# A nanobody against a DUF6916 family protein

This site asks a binder to cover hydrocarbon while accommodating the acidic groups beside it. Burying nonpolar side chains is generally favorable, but taking water away from a carboxylate is costly unless another partner replaces it. The target is a DUF6916 family protein from Oceanospirillales, possibly a single domain of it, and the binder is a 112-residue nanobody.

Target sequence: MDNLDKNLFTEIINQAVSVDLPDGSGAAELVITEVESCSLNGDEWESFCVCLQGEDNCHLPQGTYQVSHAIFGTQDIFLSPKSPTDYEIIINRKKA

Starting nanobody: EVQLVESGGGLVQAGGSLRLSCVASGITISNDIVAWYRQPPGNERDWVATIFKKYIFYADSVKGRFTVSRDNAKNTLYLQMNSLEPEDTATYYCWDHNAKIWGQGTLVTVSS

Predicted structure:
């Protein structure tokens, strides 16, 4: 069951998530700044965007990363950069 | 004084079950992010499961075998561990993320 819903991410706005670097050199911290509903919402599906911001030298290419937070442990999450420091997670899920 | 005290560890045969408890005092855990971690001998502490309000998450290695729950009246977090395997051998720790407090741990040994 996919428990990563919009309300969960809203609970942790302004908190950092840890993103494991693919070269194994450590982890980057990204701070959740905003959670927005997407226009694709319907009766059976929910779509939302989680916006994140990293430090100035954070240069994460688009891809799937191990992302950690105390609330959800470690999850494989697809990250898309909007800039060298700004990222988004787009979640499309079937409503329970 | 804020404390988390784990109990219920012990020696169990593979395939068996065990229920761990974590009793909190000095804080109320009902709305906190609370979790179980485990540290296998000679290894780092690994996340096992988290409970926060209606949200429950499990590590892949324990899904379907372990169940986390909370009794708010007793201020207690539980971990029901079924179908135990030797790889589950570890010291199990309770963590309250909001208070930043670890328990002292309870040892679980699963024999083959």

Numbering runs sequentially along each chain and follows no antibody scheme. The target presents a loop bearing N3, L4 and D5, a helix bearing L8 and E11, and a turn at A70 and I71, flanked by the strand residues H69, F72 and G73. The nanobody initially meets this surface with I33 in CDR1, W47 in the framework, much of CDR2, and H97 in CDR3.

All structures and binding effects here are computed, and none is measured. Every substitution is in the nanobody, and each mutant is compared with the parent sequence, meaning the best design so far.

## F to Y at position 52 and H to M at position 97

Per the model, these two substitutions together move binding upward from the starting sequence. In CDR2, F52 lies against the target's E11 and I71. Tyrosine keeps both contacts, reaches L8 and hydrogen bonds to E11, as suits a ring with a hydroxyl tip. In CDR3, M97 rests on the target's A70 just as histidine does.

Elsewhere, the binder's K54 gains a salt bridge to D5 and its W95 meets A70, while its T50 loosens from I71. The new hydrogen bond is an attractive explanation, but this mutant cannot separate the two substitutions. Both enter the parent sequence.

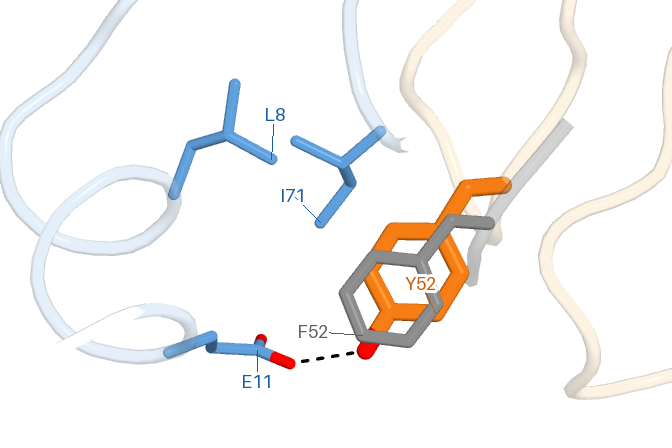
F to Y at position 52 near L8, E11 and I71, with the old side chain gray, the new one orange and target residues blue. Here and below, any dashes link polar atoms that lie close in one sampled model; some don't hold up in repeat predictions, and the text doesn't count them.

## Y to D at position 55

With aspartate at this CDR2 position, the binder ends up with far worse predicted binding. Y55 covers the target's N3, D5 and L8 and hydrogen bonds to D5. The mutant has no reliable placement, so its contacts are unknown. Losing the ring and setting one carboxylate beside another could both contribute.

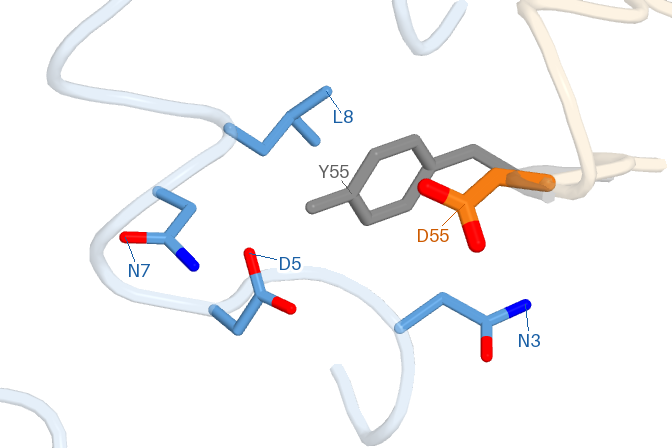
Y to D at position 55, laid onto the parent's pose, with target N3, D5, N7 and L8.

## Y to I at position 52

The modelled interface with isoleucine here is likely far worse than that of the parent sequence, and no convincing complex emerges. Y52 touches the target's L8, E11 and I71 and hydrogen bonds to E11. Isoleucine is hydrophobic, but it is shorter, branched and has no donor, so it probably cannot span this mixed surface.

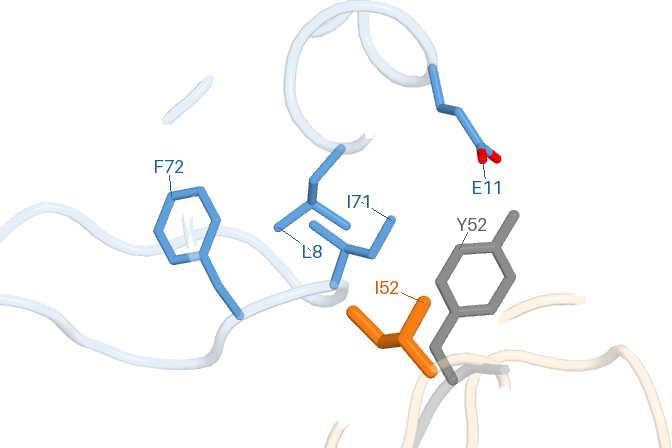
Y to I at position 52, overlaid on the parent's pose, with target L8, E11, I71 and F72.

## Y to F at position 52 and F to L at position 57

The predicted outcome for this pair, against the parent sequence, is a large loss, with no dependable pose. Position 52 gives up the hydroxyl that binds the target's E11. Position 57, also in CDR2, gives up a ring that lies across N3, L4, L8, I71 and F72. The starting sequence docks with F52, which casts suspicion on leucine, though neither substitution is isolated here.

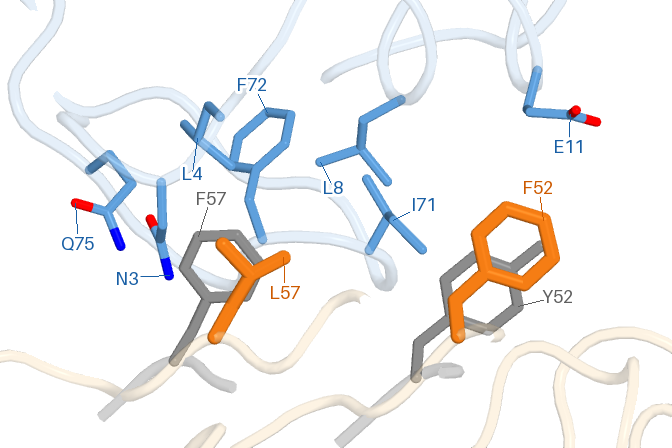
Y to F at position 52 and F to L at position 57, with target N3, L4, L8, E11, I71 and F72.

## T to G at position 50

Removing this CDR2 side chain moves computed binding upward. Threonine only grazes the target's A70 and I71, and the same is true of glycine. The differences lie elsewhere: the binder's W47 gains a hydrogen bond to the backbone of A70 and leaves T74, while its K54 loses the salt bridge to D5 and its I56 loses a backbone hydrogen bond to N3.

My reading is that the extra room lets the target's turn settle against W47, which outweighs those losses. G50 joins Y52 and M97 in the parent sequence.

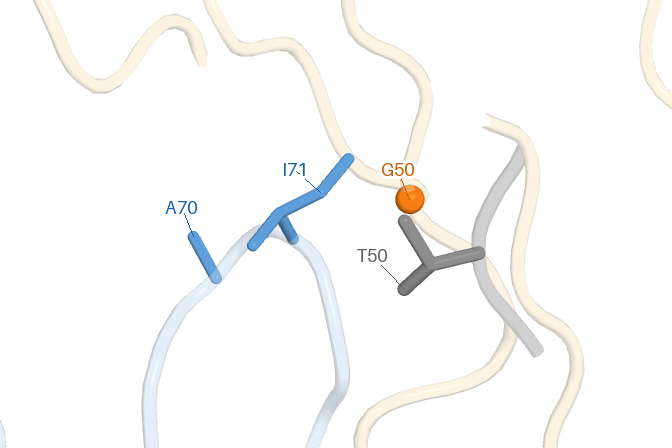
T to G at position 50, with target A70 and I71.

## I to D at position 33

After this CDR1 substitution, the binder is expected to bind far worse. I33 nestles against the target's H69, A70 and I71, whereas the aspartate mutant cannot be placed with confidence. A carboxylate on this largely nonpolar patch would presumably shed water and get little in return.

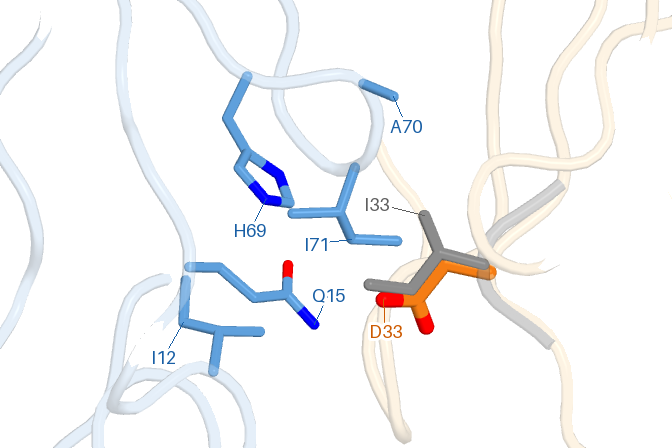
I to D at position 33, superposed on the parent's pose, with target I12, Q15, H69, A70 and I71.

## F to P at position 57

With proline here, the computed interface is likely worse than the parent's. F57 reaches the target's N3, L4, L8, I71 and F72, while proline retains only N3 and I71. The binder's Y52 also loses its hydrogen bond to E11, and its Y55 lets go of D5 altogether. The phenyl ring may therefore both cover the hydrophobic patch and help position its neighbors, although proline's backbone constraint could contribute too.

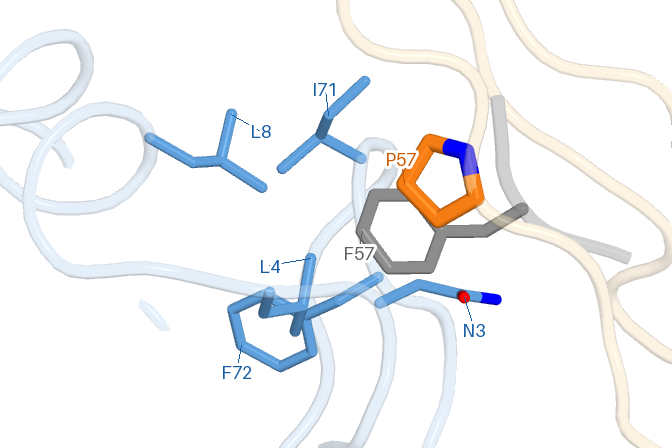
F to P at position 57, with target N3, L4, L8, I71 and F72.

## Y to R at position 55

For arginine at this position, the predicted result is a loss. In the parent sequence, Y55 lies against the target's D5 and L8 and hydrogen bonds to both the former and the backbone of the latter. Arginine forms a salt bridge with D5 and still touches L8, but the backbone bond goes, as does the salt bridge from the binder's K53 to E11. Complementary charge apparently does not repay the loss of tyrosine's fit.

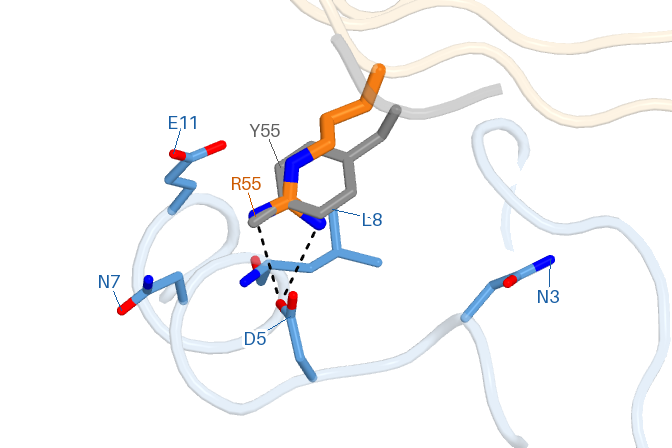
Y to R at position 55, with target N3, D5, N7, L8 and E11.

## Y to I at position 55

In the model, isoleucine at this position sends binding sharply downward. It still touches the target's L8, but loses tyrosine's packing against D5 and its hydrogen bonds to D5 and the L8 backbone. A purely aliphatic side chain seems to satisfy only the nonpolar part of this spot.

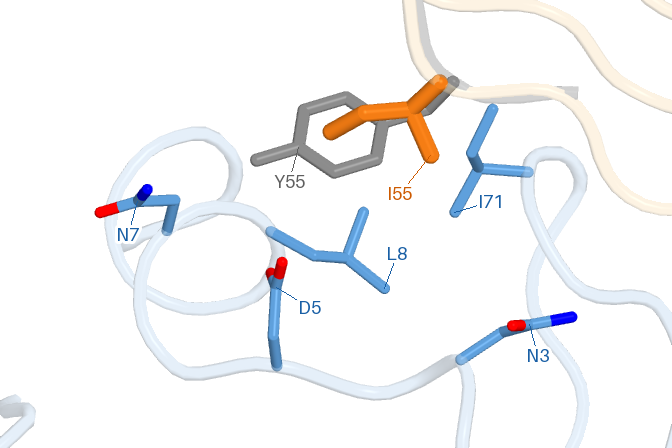
Y to I at position 55, with target N3, D5, N7, L8 and I71.

## Y to H at position 55

As for histidine here, the binder is predicted to end up binding worse. The smaller ring stays on the target's L8, but exchanges tyrosine's bonds to D5 and the L8 backbone for one to E11. Meanwhile the binder's Y52 loses its own bond to E11. One donor thus replaces another at that acid, and D5 loses a partner, which plausibly explains the decline.

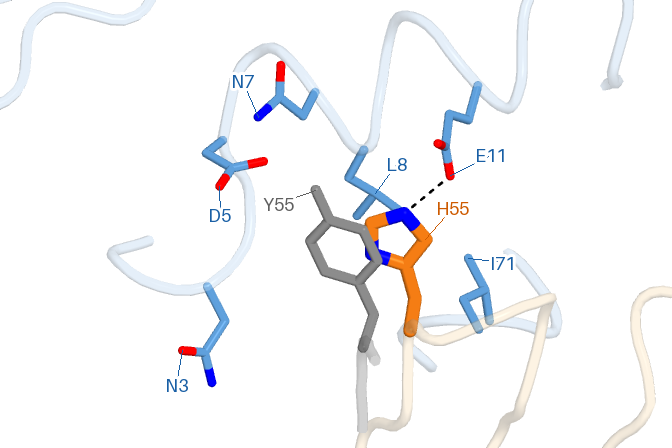
Y to H at position 55, with target N3, D5, N7, L8, E11 and I71.

## F to V at position 57

The valine mutant's modelled interface is likely poorer than the parent's. Of the target residues under F57, valine keeps L4 and I71 and gives up N3, L8 and F72. The binder's W47, Y52 and Y55 pick up contacts with I71, I12 and N7, respectively. As with proline, however, Y52 loses its bond to E11 and Y55 leaves D5, suggesting that the interface shifts unfavorably around the smaller residue.

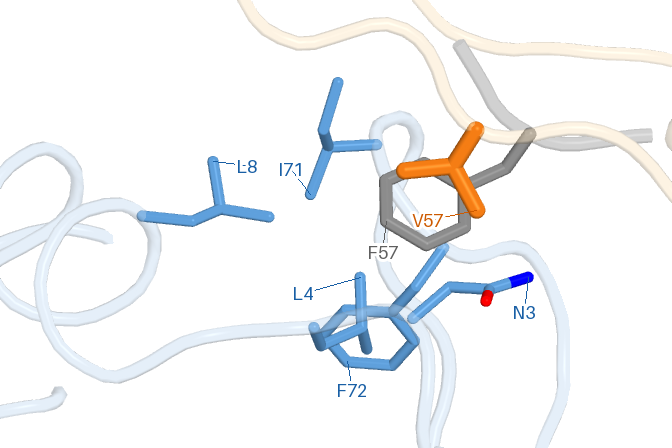
F to V at position 57, with target N3, L4, L8, I71 and F72.

## G to W at position 50

Tryptophan at this position brings a heavy predicted loss relative to the parent sequence, and the model finds no credible docking. G50 sits just at the edge of contact with the target's A70 and I71. An indole probably crowds that turn, consistent with glycine being preferred even to threonine.

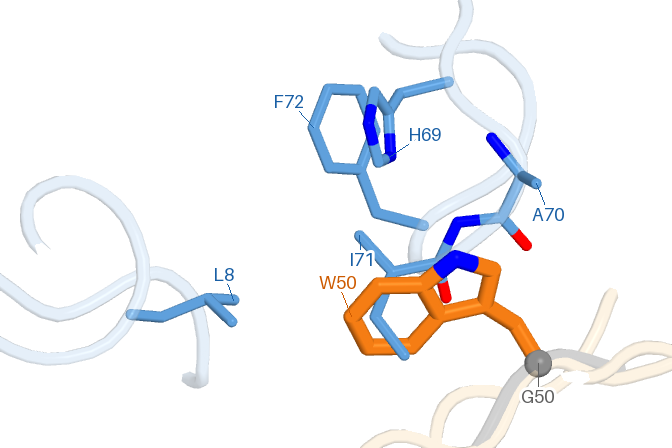
G to W at position 50, laid onto the parent's pose, with target L8, H69, A70, I71 and F72.

## M to H at position 97

Restoring the original CDR3 histidine moves predicted binding upward. Methionine lies against the target's H69 and A70. Histidine keeps the A70 contact and hydrogen bonds to H69, so the imidazole appears better matched to this polar edge. The result also hints that Y52 drove the first mutant's gain, although position 50 has changed since then. The parent sequence now carries G50, Y52 and H97.

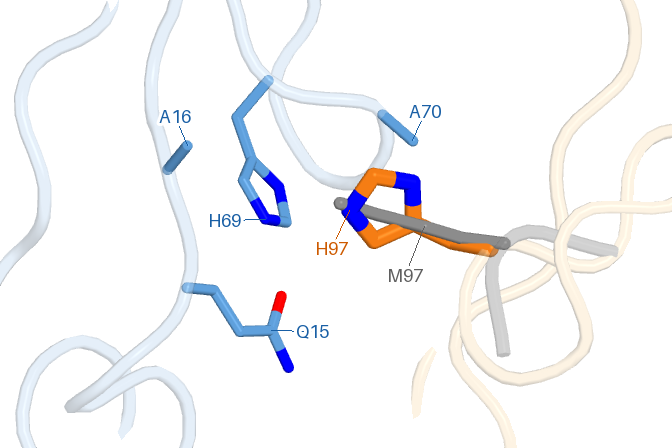
M to H at position 97, with target Q15, A16, H69 and A70.

## F to S at position 57

With serine here, the binder is expected to bind worse. It makes a hydrogen bond to the backbone of the target's I71, but gives up all of the ring's packing on N3, L4, L8, I71 and F72. That polar contact seems a poor exchange for covering the hydrophobic patch.

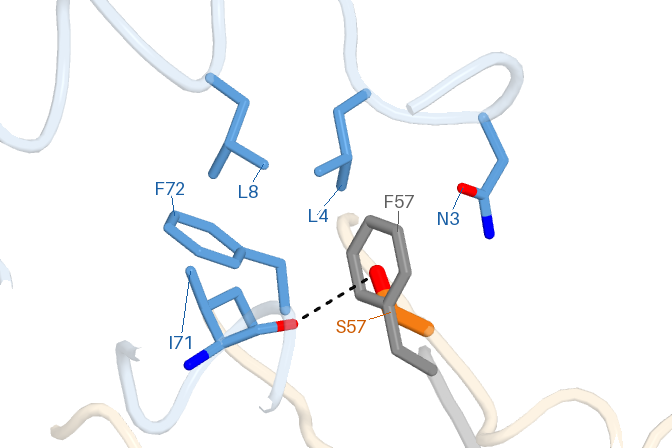
F to S at position 57, with target N3, L4, L8, I71 and F72.

## Y to K at position 55

The interface computed for lysine at this position is likely far worse than the parent's. Tyrosine's hydrogen bond and packing with the target's D5 give way to a salt bridge, while contact with L8 persists. Arginine makes the same contacts with a smaller penalty, albeit in an earlier parent, and the contacts do not explain the difference. Both results suggest that a flexible cation is a poor stand-in for the phenol ring.

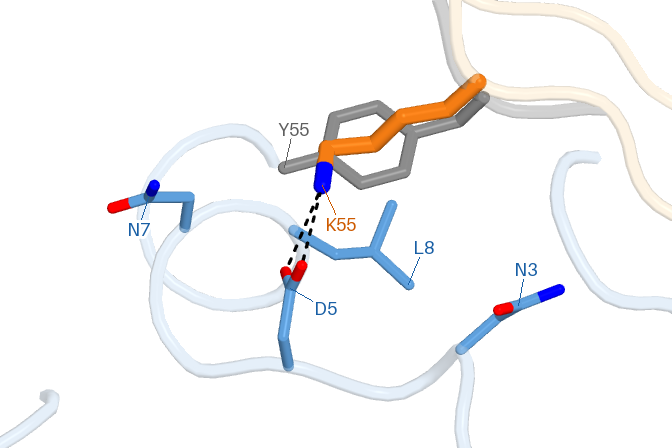
Y to K at position 55, with target N3, D5, N7 and L8.

## Y to Q at position 52

The predicted outcome for glutamine here is a large loss, with no trustworthy pose. Y52 hydrogen bonds to the target's E11 while lying against E11 and I71. Glutamine can donate a hydrogen bond but lacks a broad, flat face. Together with the isoleucine result, this suggests that the aromatic ring itself matters.

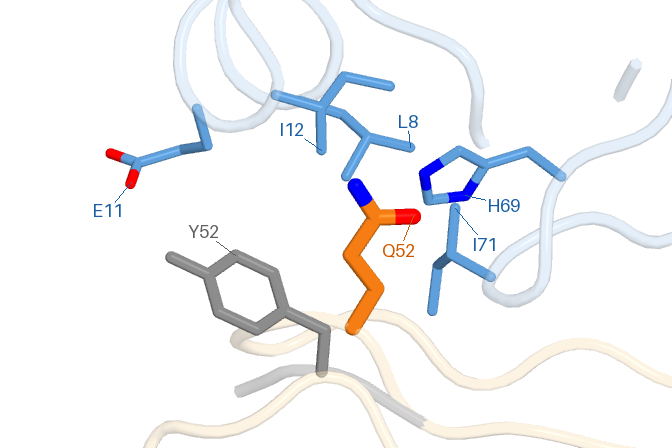
Y to Q at position 52, overlaid on the parent's pose, with target L8, E11, I12, H69 and I71.

## What this target wants from a binder

The best design differs from the start by just T to G at position 50 and F to Y at position 52. Its predicted binding is far better, though the modelled interface carries only moderate confidence.

Final nanobody: EVQLVESGGGLVQAGGSLRLSCVASGITISNDIVAWYRQPPGNERDWVAGIYKKYIFYADSVKGRFTVSRDNAKNTLYLQMNSLEPEDTATYYCWDHNAKIWGQGTLVTVSS

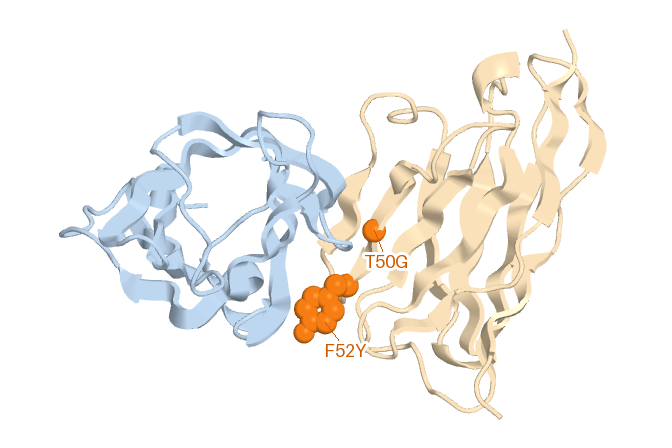
The whole final complex, with the target pale blue, the binder pale orange and the side chains that differ from the start as orange spheres.

The predictions favor three aromatic residues in the binder's CDR2. F57 covers the target's hydrophobic patch of L4, L8, I71 and F72. Y52 and Y55 each lie on nonpolar surface while hydrogen bonding to an acid, E11 and D5 respectively.

Around the target's turn at A70 and I71, the model prefers hydrophobic isoleucine at binder position 33, the room left by glycine at 50, and histidine at 97 to bond with H69. The binder's W47 also holds this turn and its K53 pairs with E11, but neither is tested by substitution.

The predictions argue against aspartate at 33 or 55, bulk at 50, nonaromatic residues at 52, and smaller side chains at 57. At 55, neither a salt bridge, an aliphatic group nor a smaller ring matches tyrosine. Overall, they favor rings that cover the target's hydrocarbon, tipped with a hydroxyl where an acid lies alongside.